Scientist: The target is the ribonuclease P protein component from Planctomycetia: MVDPTSHRFGREKRIRKRAEFDRVYQSNVYVADEVLVVRGCRGETTRLGLSVSRKVGNAVERNRWKRRIREVFRLAYDRLPQGLDLVVRPRKGATCDFDLIASSLPLLAQRIARHLERTDG

The starting design is a nanobody, numbered sequentially along its chain: QVQLQESGGGLVQPGGSLRLSCAASGSTSGIPSMGWYRQAPGKQRELVAAIYIFGLTNYADSVKGRFTISRDNAKNTVYLQMNSLKPEDTAVYYCTAKLWTAPTKYWGQGTQVTVSS

Here is the predicted structure of the unmutated complex.
């Protein structure tokens, strides 16, 4: 059995289909800090969708953001609340910094979970 | 403005243990990331361990299972418990901190750790 902490999480932890993104946006539940904006809704497991637009920068910059957010998601997975579909985008003007993303993503995921608990949704 | 002060370095025999401490002072309203880097003579500075919000940690492969990073948020202090020390761990160890207002990373002056018979 492969240790999940020893290599990348597979495609099953990614939100890929438009309908799935649309469902997250329809929840109208989001939180933000200096680094990220995170939208969320309930799901069966916790999954990551990325929304890194051309407004963030060129292709190199967008790919750097995607890579670092994915790496933080993998690192933090066992500490994230379970049962969430999360759509993550960089905050306007934020610096793509691994250490700041590593504190931002788990914090914002916790806030999403608390919002959803209050709505019993 | 953040100042970092390391302590706890020294000389230890192989297999021994040391505990490093690093206190942050100054404008320390919430520090999202603190950590330890090390640099051996003739080598590049490398990450040893980092600790983030909610106790999330990241370790270099070479120290996993032997070193433990922890923090006391009330004291703005980070600790590195180093067990089962090897001669290869000999280096100057630097405390680091990063504030939400990137890109500033703060560095301590460093503390020497020597693992030798």

How does it sit?

Colleague: All structures and binding effects here are predictions from modeling, not measurements. The nanobody lies along the target helix bearing D99 and S103. Its P32 in CDR1 and I53 in CDR2 make backbone hydrogen bonds to target S103, and Y52 hydrogen-bonds to target D99. F54, L56 and N58 extend the CDR2 contact. In CDR3, K98 forms salt bridges with target D97 and D99, while W100 rests against target V35, S103 and S104.

Scientist: What does Y52F/F54Y do?

Colleague: It scores below the start. Without the hydroxyl, binder position 52 loses its hydrogen bond to target D99. Y54 keeps the backbone bond to target R79 but leaves P106 and Q110. Either mutation could be responsible.

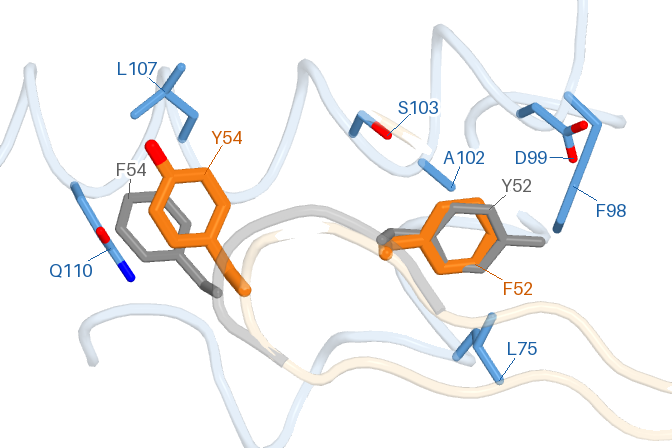
Y52F/F54Y near target D99, S103 and L107, with old side chains gray, new ones orange and target residues blue. Only one of the repeated predictions is pictured each time, with dashes for its possible hydrogen bonds; the text goes by what most predictions agree on, which may be fewer bonds.

Scientist: And P32H in CDR1?

Colleague: The calculation disfavors it. Histidine adds a hydrogen bond to target S103, but binder I53 and Y52 lose interactions with that serine. The larger ring may displace its neighbors.

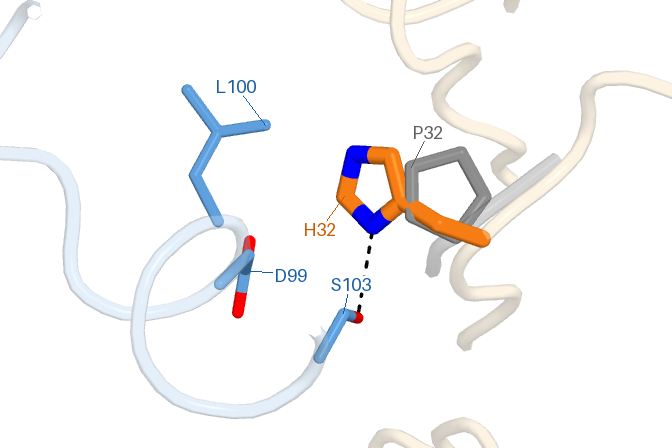
P32H with target D99, L100 and S103.

Scientist: What about S33P next door?

Colleague: It is predicted to weaken binding. Proline presses against target D99, which serine only grazed, but binder P32 loses contact with target L100 and its bond to S103. Consecutive prolines may constrain the loop awkwardly.

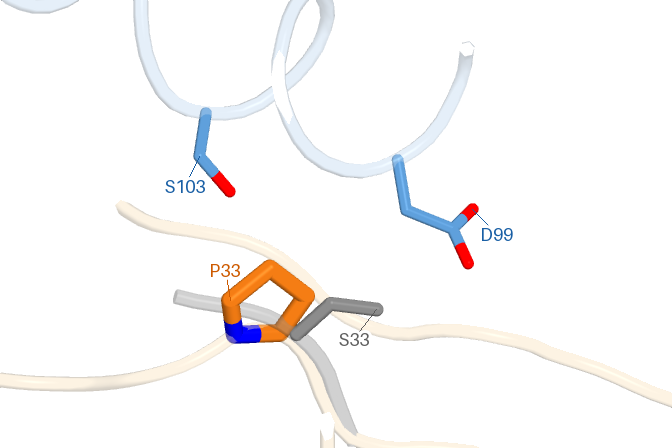
S33P with target D99 and S103.

Scientist: How does L99I in CDR3 fare?

Colleague: It scores about level with the start. Both side chains merely brush target L100, so their branching probably matters little. A new salt bridge from binder K105 to target D99 brings no evident gain.

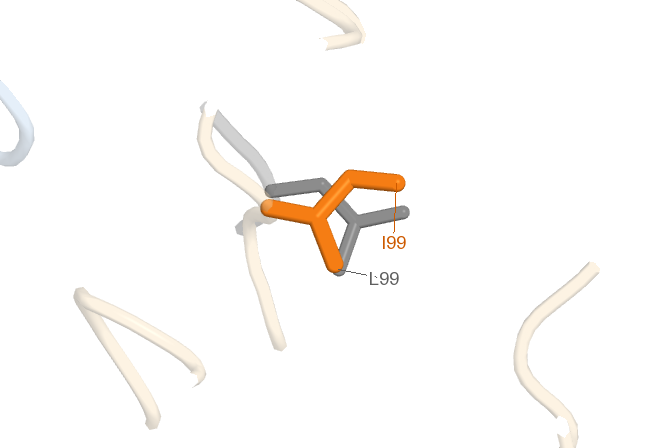
L99I, with no target residue close enough to be drawn.

Scientist: And P32L?

Colleague: This variant scores far below the start. Proline lay against target L100, but with leucine the complex cannot be modeled reliably. Together with histidine, that suggests limited room here.

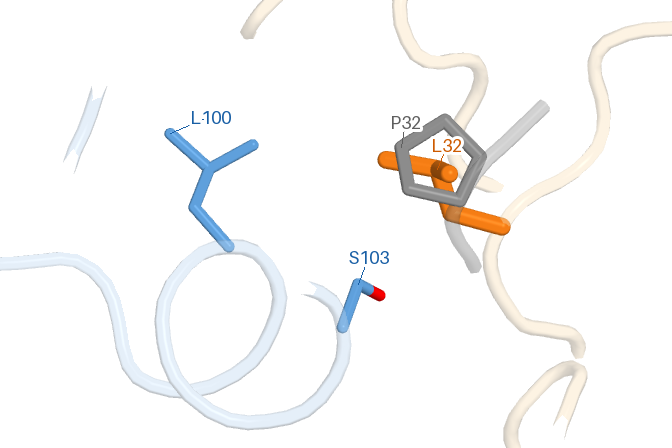
P32L with target L100 and S103.

Scientist: What happens with F54L in CDR2?

Colleague: It is predicted to bind more tightly and becomes the best design so far. Leucine keeps the contacts with target P106, L107 and Q110, although the backbone bond to R79 goes. A smaller aliphatic side chain may fit this largely nonpolar patch more comfortably.

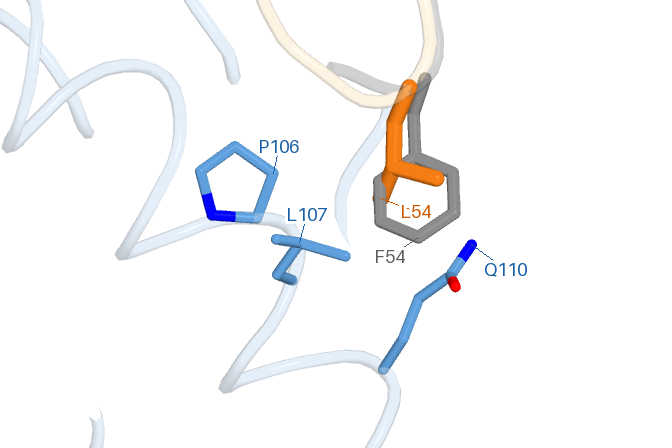
F54L with target P106, L107 and Q110.

Scientist: With L54 in place, what does Y52R do?

Colleague: It is computed to be strongly unfavorable, and no dependable binding mode emerges. Arginine could in principle pair with target D99, but it may be a poor substitute for a flat ring lying over A102 and S103.

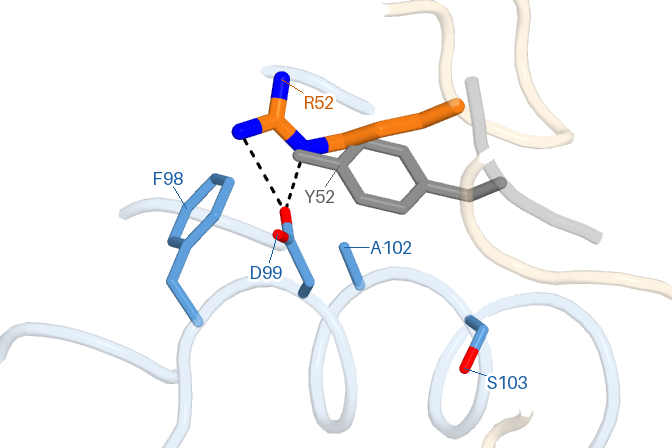
Y52R with target F98, D99, A102 and S103.

Scientist: And Y52I?

Colleague: Predicted binding is much weaker. Isoleucine still touches target D99 and A102 but loses the hydrogen bond and the S103 contact. Binder I53, L54 and L56 also lose interactions, suggesting that tyrosine helps seat the whole loop.

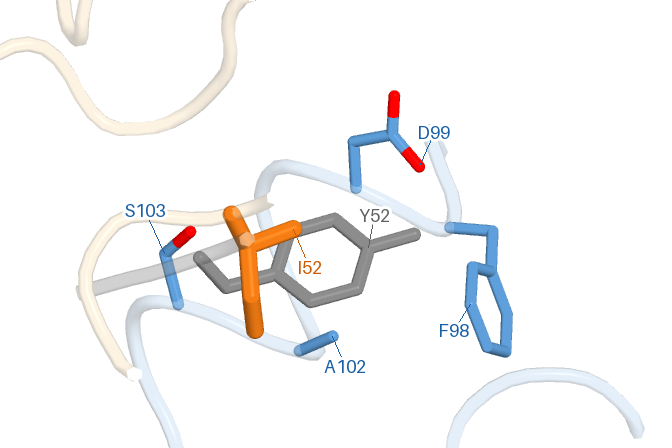
Y52I with target F98, D99, A102 and S103.

Scientist: What about T57D?

Colleague: The calculation is essentially indifferent. Threonine and aspartate both just skim target L75, so the charge apparently has little to act on. T57 stays.

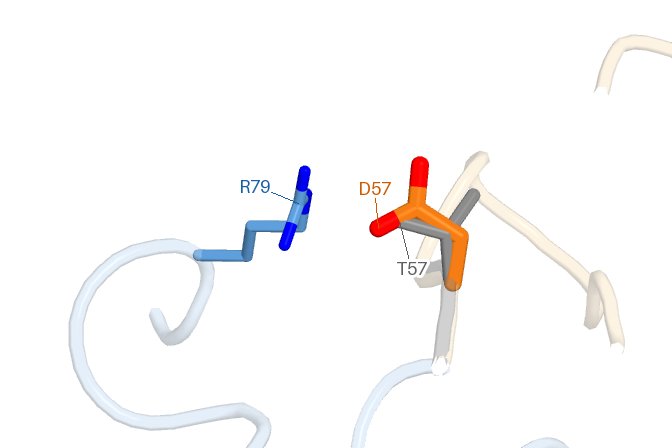
T57D with target R79.

Scientist: How does L54H/L56I compare?

Colleague: It scores far below the best design so far. H54 regains the backbone bond to target R79 but loses P106 and Q110, while I56 trades target A102 for P106. Binder I53 also loses its bond to target S103. The polar ring, the altered branching or both could be at fault.

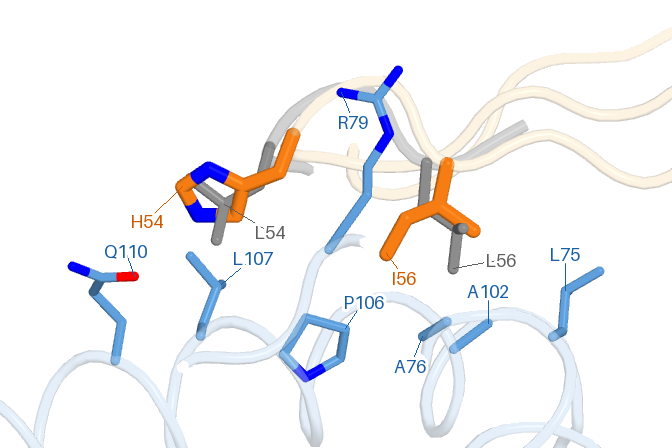
L54H/L56I with target L75, R79, A102, P106, L107 and Q110.

Scientist: And K98R in CDR3?

Colleague: Predicted binding hardly changes, so lysine stays. Arginine keeps the salt bridge to target D97 and touches D99 without bridging to it. Either positive side chain seems to suit this acidic spot.

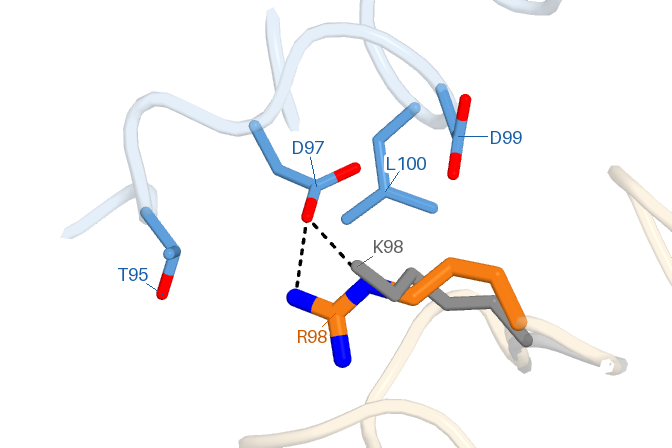
K98R with target T95, D97, D99 and L100.

Scientist: What does P32A/G55D do?

Colleague: The calculation favors it, and both mutations join L54 in the best design so far. A32 keeps the backbone bond to target S103 but gives up L100. D55, like glycine in the preceding design, is only marginally near target R79. Opposite charges might help, but no salt bridge appears. The contacts don't explain the gain, and neither mutation can be credited alone.

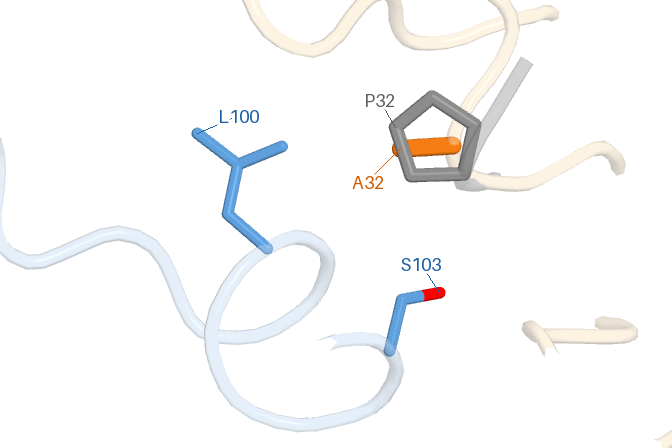
P32A with target L100 and S103.

Scientist: On that background, what about Y52E/N58L?

Colleague: It is predicted to weaken binding sharply, with no trustworthy placement of the nanobody. Glutamate would put a negative charge beside target D99 and remove the ring, a plausible cause. Binder N58 touched target L75, but the effect of leucine there cannot be separated out.

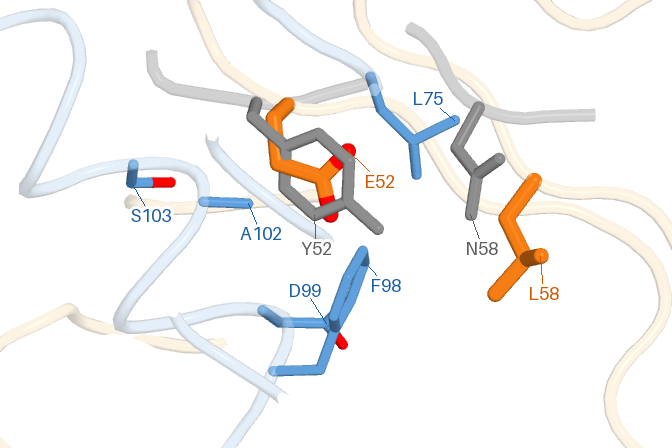
Y52E/N58L with target L75, F98, D99, A102 and S103.

Scientist: And Y52F alone?

Colleague: It scores below the best design so far. Phenylalanine preserves the ring's contacts with target F98, D99, A102 and S103, losing only the hydrogen bond to D99. That points to a contribution from the hydroxyl itself.

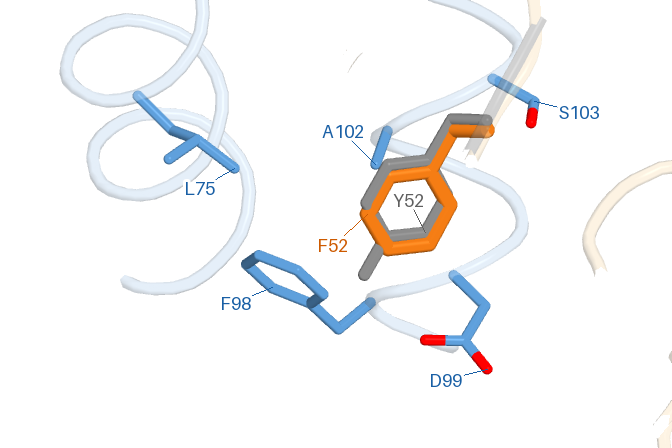
Y52F with target F98, D99, A102 and S103.

Scientist: What about L56F?

Colleague: It is computed to be unfavorable. Leucine fits among target L75, A76, R79 and A102, whereas phenylalanine loses R79. The rigid ring may match this surface less well.

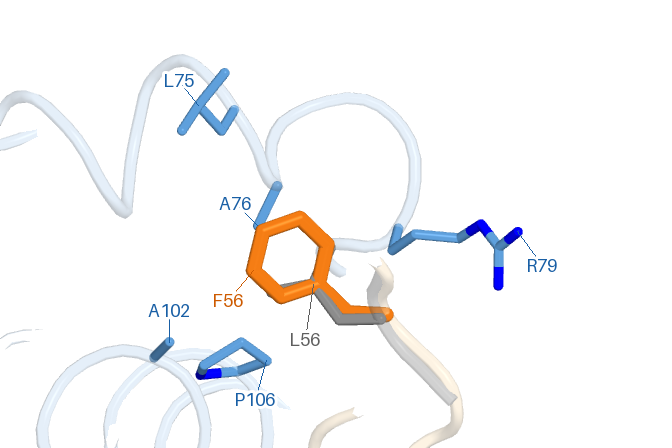
L56F with target L75, A76, R79, A102 and P106.

Scientist: And I53A?

Colleague: It is predicted to strengthen binding and is kept. Alanine retains the backbone bond to target S103 and the contacts with S103 and L107. Binder L54 and W100 now reach target L107 too, though L54 leaves Q110. Trimming the side chain may let its neighbors settle closer.

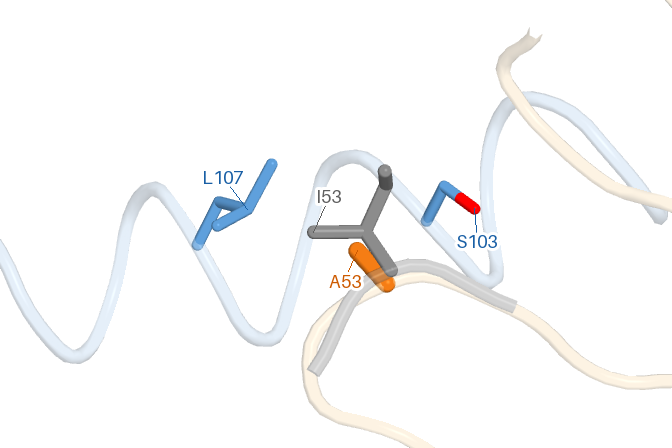
I53A with target S103 and L107.

Scientist: Which design is best overall?

Colleague: The one carrying P32A/I53A/F54L/G55D, which scores far above the start and has a confidently modeled interface: QVQLQESGGGLVQPGGSLRLSCAASGSTSGIASMGWYRQAPGKQRELVAAIYALDLTNYADSVKGRFTISRDNAKNTVYLQMNSLKPEDTAVYYCTAKLWTAPTKYWGQGTQVTVSS

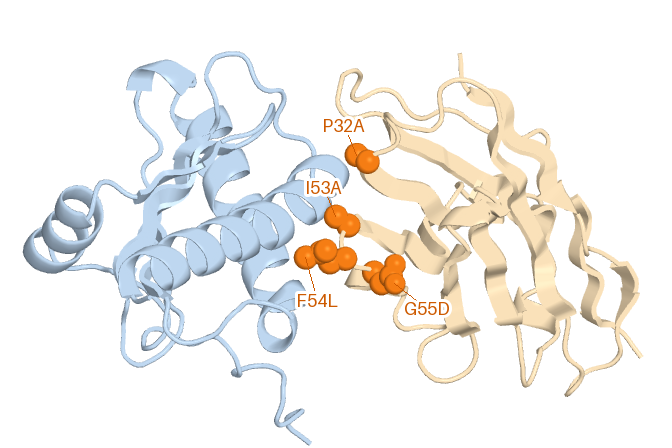
The final complex, with the target pale blue, the binder pale orange and side chains that differ from the start as orange spheres.

Scientist: So what does this target want from a binder?

Colleague: The predictions favor tyrosine at binder position 52, its ring against the helix and its hydroxyl bonded to target D99. They favor small residues at 32 and 53, whose backbones bond to target S103, although A32 is supported only together with D55. Leucine suits both 54, against target P106 and L107, and 56, against target L75, A76 and R79. Lysine or arginine at 98 meets the target's acidic patch. Binder W100 also contributes contacts but is never varied, while 57 and 99 tolerate the substitutions tried.

The calculations argue against replacing Y52, especially with the nonaromatic residues tried, and against bulk at 32, proline at 33 and aromatic rings at 54 or 56.